A histidine on a helix of the target, an ABM domain-containing protein from Endozoicomonas, marked this site, with acidic side chains and a small hydrophobic patch nearby. All structures and binding outcomes here were computed, with no measured affinities behind them.

Target: MKELPAFCSIHPYFRVKPERMDSFSQLMTDFVERTQNEEGVIFYGFTCHGNEVLCREAYINAHALLHHLDNVADLLDEASKIAELTRLEIHGSEADITHLREPLAKWQPDFYTFKLGFIH

Starting design, a 77-residue minibinder with two helices: SKKEIKRLKKRLKRLRKKLRKQKKKMRKAFKKVQATGGEDAADYAEFKKAGRVFNKTNIKEIKVRRQLEAAERALAQ

The predicted pose of the binder on its target:
Amino acid sequence: MKELPAFCSIHPYFRVKPERMDSFSQLMTDFVERTQNEEGVIFYGFTCHGNEVLCREAYINAHALLHHLDNVADLLDEASKIAELTRLEIHGSEADITHLREPLAKWQPDFYTFKLGFIH
Amino acid sequence: SKKEIKRLKKRLKRLRKKLRKQKKKMRKAFKKVQATGGEDAADYAEFKKAGRVFNKTNIKEIKVRRQLEAAERALAQ
């Protein structure tokens, strides 16, 4: 039986103060440039609906995700001044989520454990 | 200025050489973490250290690249 590809993803939802959208757009550029050369990042990108912004991002395991959060910690602090984190989802295997539960607890994420699927 | 552009290009070249070396070290450490599923504390600590070293140089490279781009735009005007 072929093993399923292991990865995890993190889905932050931001509500940006409307008057700060230009500033947040610069932060999005900063986030992308910081992340582009990380080990273990699979995809990374922002999508917007007005002043509501979602970052779609995936990592080959929990340790790559934690490395990313350390890499962008200063940018996350800056983002918190001009946007509200309205929801945080973490999707992954039980093993990856186990590694993420304590380090991410301060953001009160909703955890979704992988049950069934595939990646091509 | 042309002098500033030359200085920034030289610094950028040195930073990129350093980044290539640090990325190789970070990748090697990451493979060890993958091999143990993150269960070896020493391997994980090595990866974190190599990653922080890479991240610091990466930030500098981004800053210098942006300074170079701005200087090139100013000269072109």

Each variant was made from, and compared with, the best design so far, the baseline.

M26G removed the side chain of binder Met26, which lay against target Glu39 from the first helix. The variant was expected to bind more weakly than the baseline. It could not be placed reliably on the target, perhaps because glycine both gives up packing and destabilizes helices.

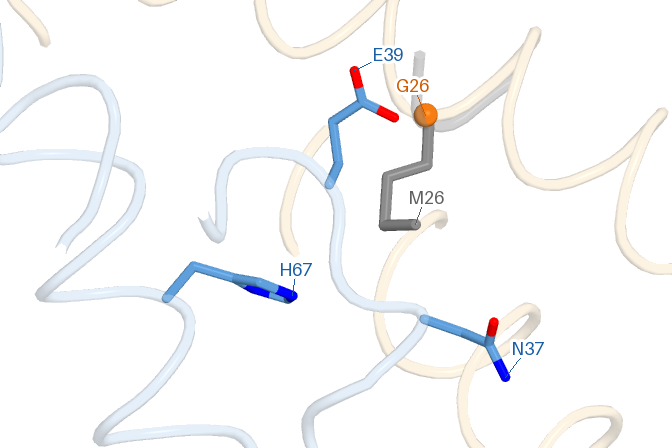
M26G, with the old side chain in gray, the new residue in orange, and target Asn37, Glu39 and His67 in blue. Here and below, any dashes link polar atoms that lie close in one sampled model; a bond that most other predictions lack is treated as absent in the text.

F30I+I59V shrank binder Phe30, which covered target Glu39, Gly40, Ile60 and Ala64, and Ile59 on the binder's second helix, which touched target Arg34. The predicted effect on binding was strongly favorable, and this became the baseline. Binder Ile30 rested on target Ala64, and Val59 kept its partner. Binder Lys23, Met26 and Gln34 gained packing against target Glu39, His67 and Asn61, respectively, although some other contacts lapsed. A smaller residue at position 30 may have let the helix settle better, but neither substitution was tested alone.

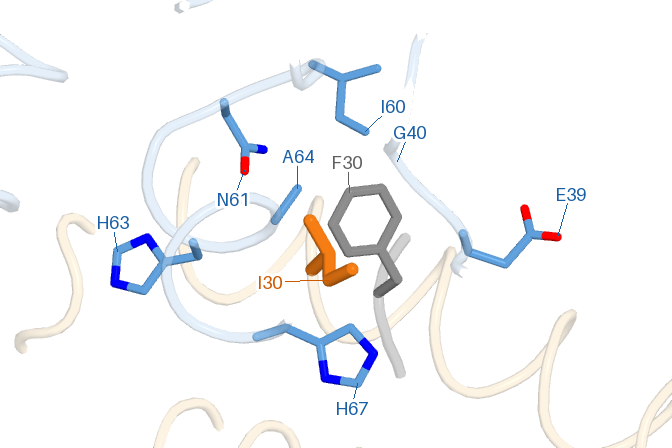
F30I beside target Glu39, Ile60, Asn61 and Ala64.

E61R+R66K changed binder Glu61, which grazed target Asn37, and binder Arg66, which formed salt bridges with target Asp30 and Glu33. For predicted binding, the pair was very harmful. No dependable pose emerged. Lysine may span two carboxylates less well than arginine, though the charge reversal could also have contributed.

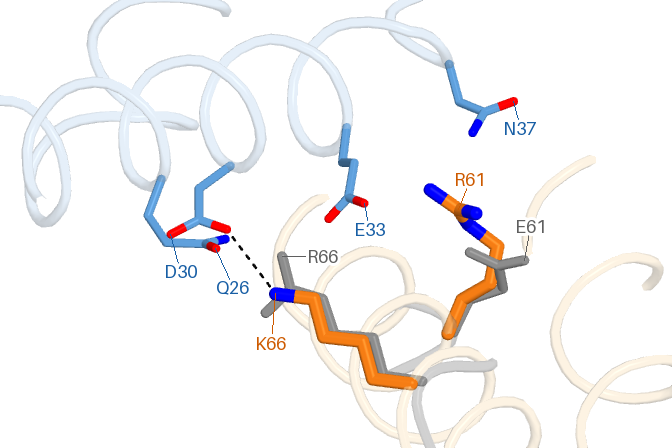
E61R+R66K with target Gln26, Asp30, Glu33 and Asn37.

F47N put a small amide in place of binder Phe47, whose ring reached from the second helix to target His63 and His67. The variant was predicted to bind far more weakly than the baseline. Its placement was uncertain, plausibly because asparagine could not offer the histidine rings a broad packing surface.

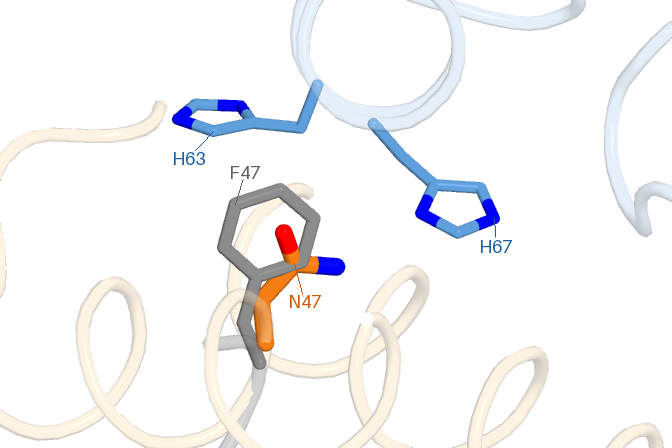
F47N laid onto the earlier design's pose, with target His63 and His67.

I62L moved the branch point of binder Ile62, which sat against target Glu33 and Arg34. The computed effect on binding was detrimental. Leucine kept both contacts, but binder Arg65 lost its salt bridge to target Glu33, suggesting that the new shape disturbed its neighbor.

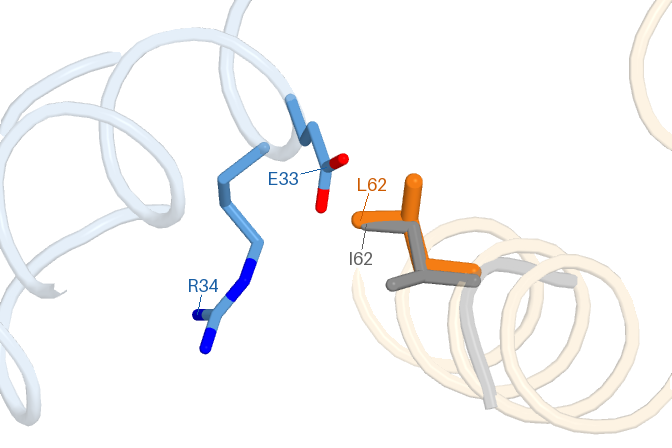
I62L beside target Glu33 and Arg34.

K48H replaced binder Lys48, the salt-bridge partner of target Asp70. For modelled binding, it was very harmful. The histidine only brushed target His63, while binder Asn55 gained a hydrogen bond to target Asp70. Shorter and mostly uncharged, histidine was probably a poor stand-in for lysine opposite an acid.

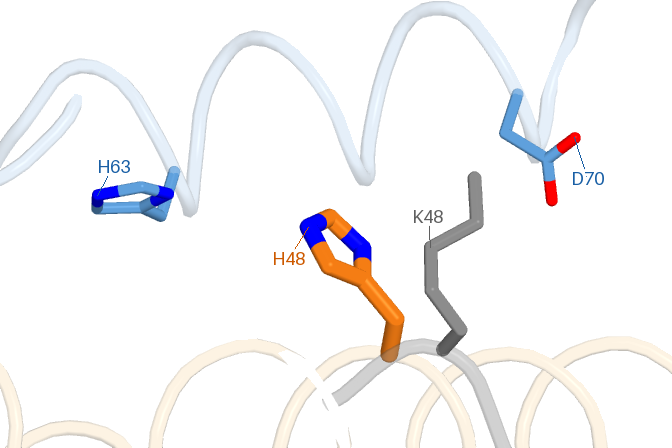
K48H with target His63 and Asp70.

N55F put an aromatic ring in place of binder Asn55, which leaned on target Asn71. Binding was expected to be on par with the baseline, which was retained. Phenylalanine kept that contact, and binder Ile30 reached target His67. The position apparently had room for bulk without rewarding it.

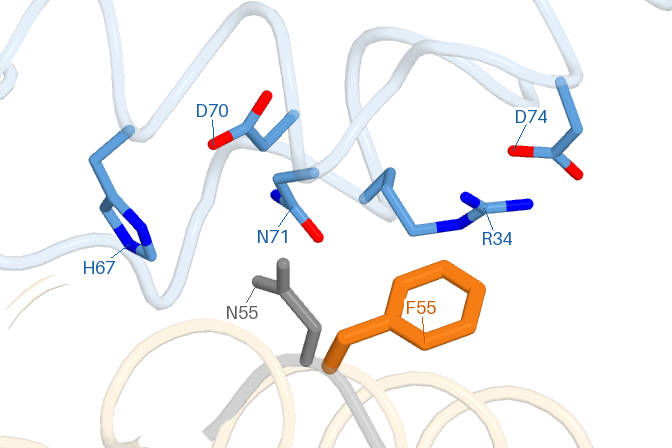
N55F among target Arg34, His67, Asp70 and Asn71.

F54Y added a hydroxyl to binder Phe54, which nestled among target Asn37, Glu38 and His67. The predicted effect on binding was severely detrimental. Tyrosine hydrogen-bonded to the backbone of target Asn37 and Glu38, but its packing against Asn37 was lost, as was the hydrogen bond from binder Asn58 to that residue. The new bonds probably did not repay the cost of desolvating the hydroxyl and disrupting existing contacts.

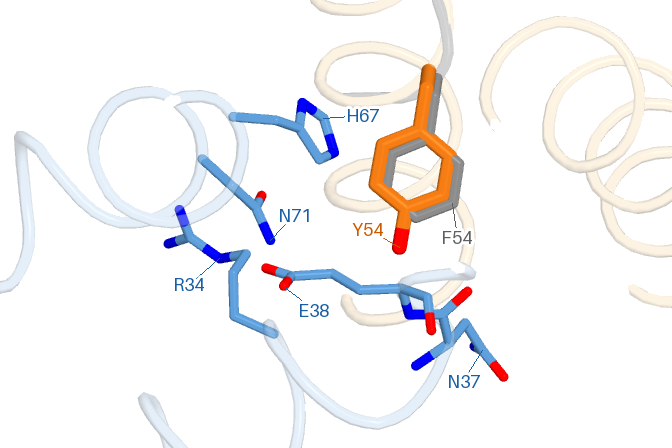
F54Y among target Asn37, Glu38 and His67.

N58G+R65Y replaced binder Asn58, hydrogen-bonded to target Asn37 and the backbone of target Arg34, and binder Arg65, paired with target Glu33. For computed binding, the combination was very harmful. The binder adopted a different pose, with its Tyr65 against target Ala95, Thr98 and His99 and its Gly58 skimming target Asn61 and His63. The original polar contacts may have held the second helix in register.

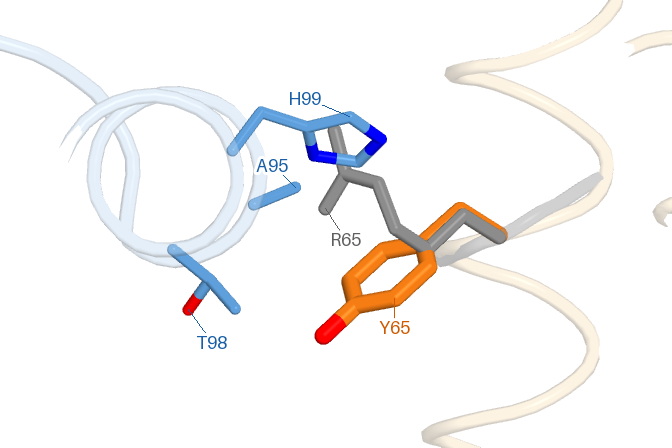
R65Y with target Ala95, Thr98 and His99, the old binder laid onto the new pose.

F47M exchanged binder Phe47, resting on target His63 and His67, for a flexible hydrophobic chain. The variant was predicted to bind much more weakly than the baseline. Methionine kept only target His63; binder Lys23 also left target Glu39, and binder Gln34 lost a hydrogen bond to target His63. Hydrophobicity alone seemed insufficient without a flat ring spanning both histidines.

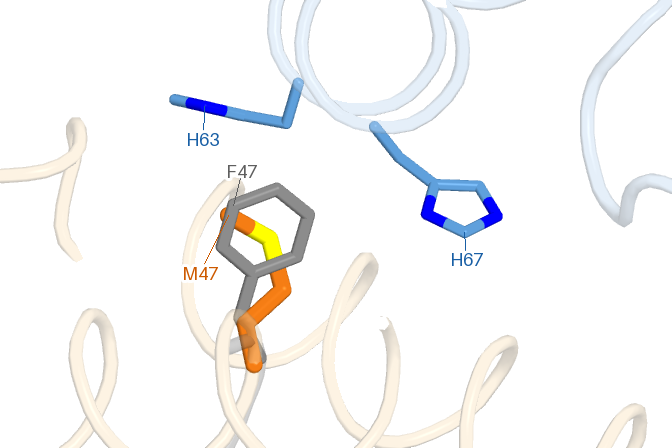
F47M beside target His63 and His67.

V33A+R66H trimmed binder Val33, which touched target His63, and replaced binder Arg66, the partner of target Asp30 and Glu33. The modelled effect on binding was strongly detrimental. Alanine made no consistent contact, histidine merely grazed target Glu78, and binder Lys48 lost its bridge to target Asp70. Lost packing and lost charge pairing could both have mattered.

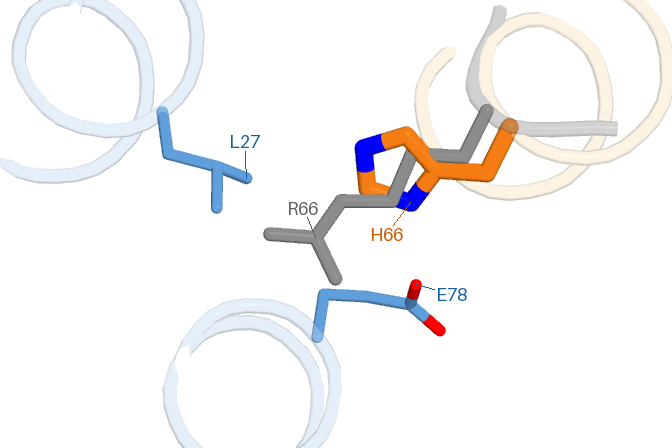
R66H with target Leu27 and Glu78, the old binder laid onto the new pose.

I30L swapped binder Ile30, seated on target Ala64, for its isomer. For predicted binding, this was harmful. Leucine moved to target Ile60. Contacts appeared elsewhere, but binder Lys23 left target Glu39, and binder Gln34 lost its packing on target Asn61 and a hydrogen bond to target His63. Branching here probably influenced how the first helix sat.

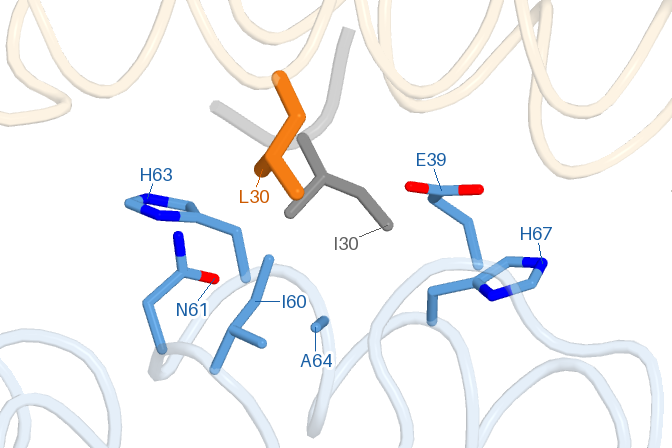
I30L near target Ile60, Asn61, His63 and Ala64.

E61L removed the charge of binder Glu61, which scarcely reached target Asn37. The variant was expected to bind about as well as the baseline and was not kept. Leucine was equally peripheral, which may explain the tolerance, although binder Lys23 lost contact with target Glu39.

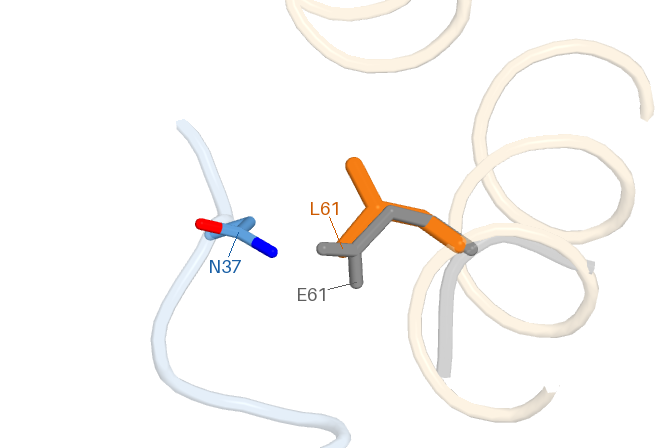
E61L beside target Asn37.

L19I+M26F altered Leu19 and Met26 on the binder's first helix, which touched target Asn37 and His67, respectively. The computed effect on binding was detrimental. Isoleucine hardly reached its partner, phenylalanine kept its own, and binder Lys23 and Asn55 gained hydrogen bonds. These mixed changes did not clearly explain the result.

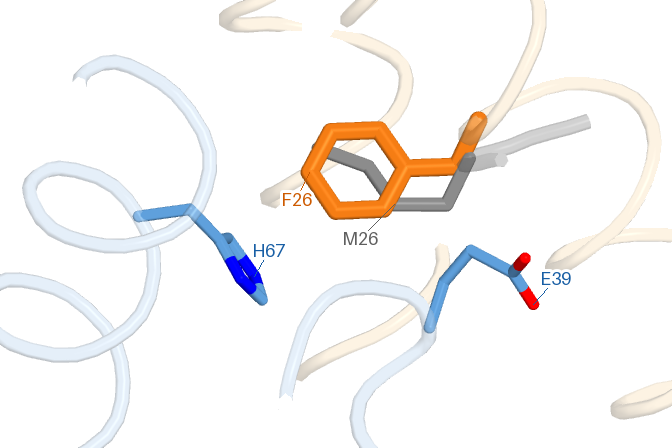
M26F with target Glu39 and His67.

L19T+G51A changed binder Leu19, against target Asn37, and binder Gly51, in glancing contact with target His67. For modelled binding, the pair was very harmful. No reliable pose was found. Threonine may have sacrificed packing, or the added methyl may have crowded the target histidine.

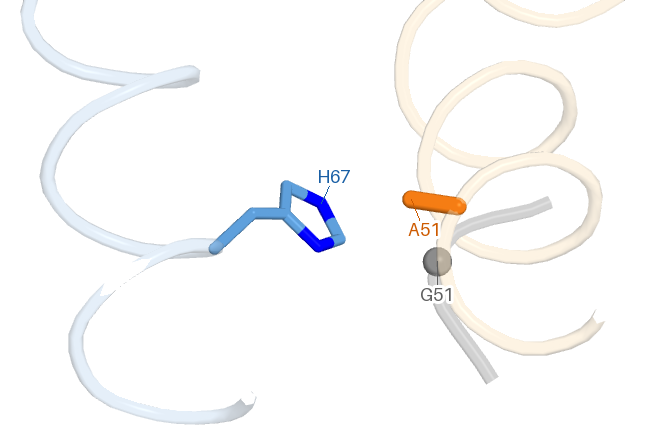
G51A beside target His67.

N55H+R66N replaced binder Asn55, next to target Asn71, and binder Arg66, which bridged target Asp30 and Glu33. The variant was predicted to bind far more weakly than the baseline. Histidine hydrogen-bonded to target Asn71, but the new asparagine scarcely reached target Glu33. The lost salt bridges were the likelier cause, though this was not isolated.

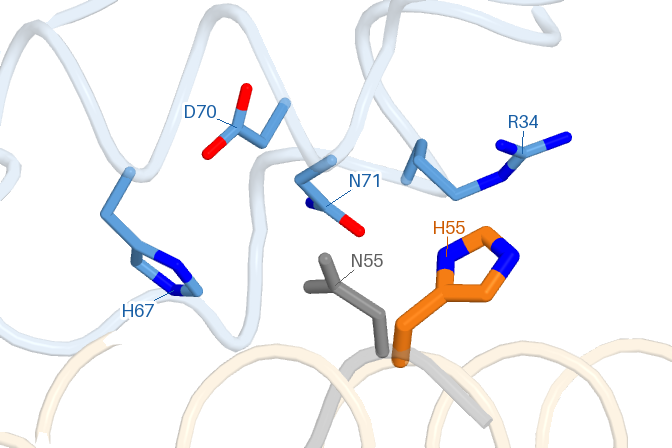
N55H among target Arg34, His67, Asp70 and Asn71.

F47W enlarged the ring of binder Phe47, which lay across target His63 and His67. The predicted effect on binding was favorable, and the variant became the baseline. Tryptophan kept both histidines, reached target Leu66 and hydrogen-bonded to the backbone of target His63. Hydrogen bonds also formed from the binder's Ile30 backbone to target Asn61 and from binder Asn55 to target His67 and Asp70, while binder Lys48 lost its salt bridge. The indole likely extended the flat surface that asparagine and methionine lacked, and added a well-placed donor.

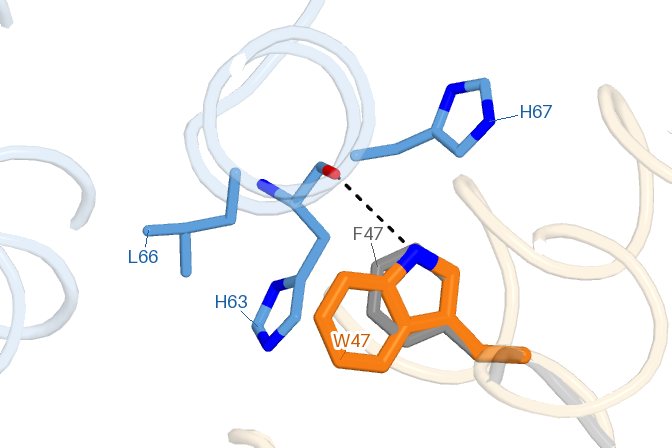
F47W with target His63, Leu66 and His67.

M26Q+G37S changed binder Met26, against target His67, and Gly37 in the binder's loop, which brushed target His99. For computed binding, the pair was very harmful. The complex could not be modelled with confidence. Glutamine may have been too polar, or serine may have strained the loop.

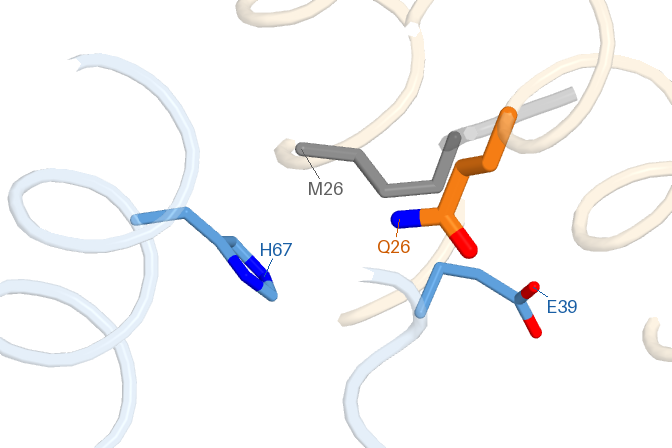
M26Q with target Glu39 and His67.

M26I+N55E replaced binder Met26, on target His67, and binder Asn55, now hydrogen-bonded to target His67 and Asp70 and touching target Asn71. The variant was expected to bind much more weakly than the baseline. Its pose was unresolved. A carboxylate near target Asp70 could have been repelled, and isoleucine may have lacked methionine's reach.

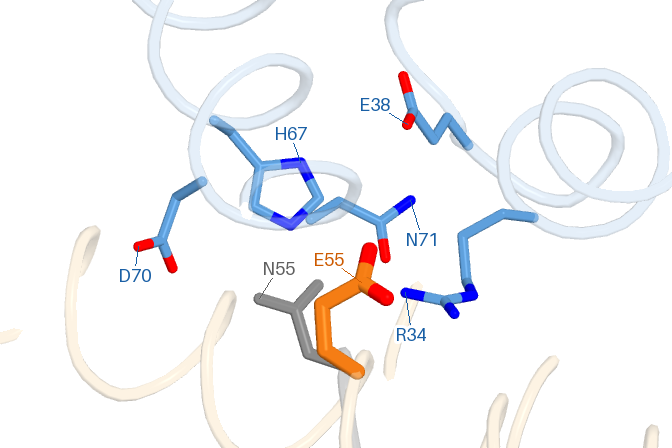
N55E laid onto the earlier design's pose, with target His67, Asp70 and Asn71.

The best design carried F30I+I59V+F47W. It had a confidently modelled interface and was predicted to bind far better than the starting design.

Final design: SKKEIKRLKKRLKRLRKKLRKQKKKMRKAIKKVQATGGEDAADYAEWKKAGRVFNKTNVKEIKVRRQLEAAERALAQ

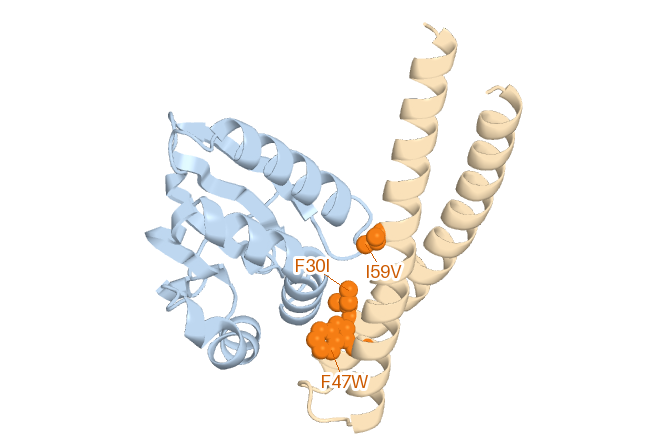
The final complex, with the target pale blue, the binder pale orange and the side chains of F30I+I59V+F47W as orange spheres.

The predictions favored a binder that surrounded target His63 and His67 with well-fitted side chains: a large aromatic at binder position 47, preferably tryptophan, phenylalanine at 54 and methionine at 26. They preferred isoleucine to leucine at binder positions 30, over target Ile60 and Ala64, and 62, against target Glu33 and Arg34, with valines at binder positions 33 and 59 completing the packing. The favored designs also kept binder Gln34 and Asn58 for hydrogen bonds, and binder Arg65 and Arg66 facing the acidic patch of target Asp30 and Glu33.

Binder positions 55 and 61 each tolerated a hydrophobic replacement without predicted gain. The predictions argued against glycine at binder position 26, nonaromatic residues at 47, histidine at 48 and a hydroxyl at 54. Every variant that replaced binder Arg65 or Arg66 was also predicted to bind far more weakly, although each carried a second substitution.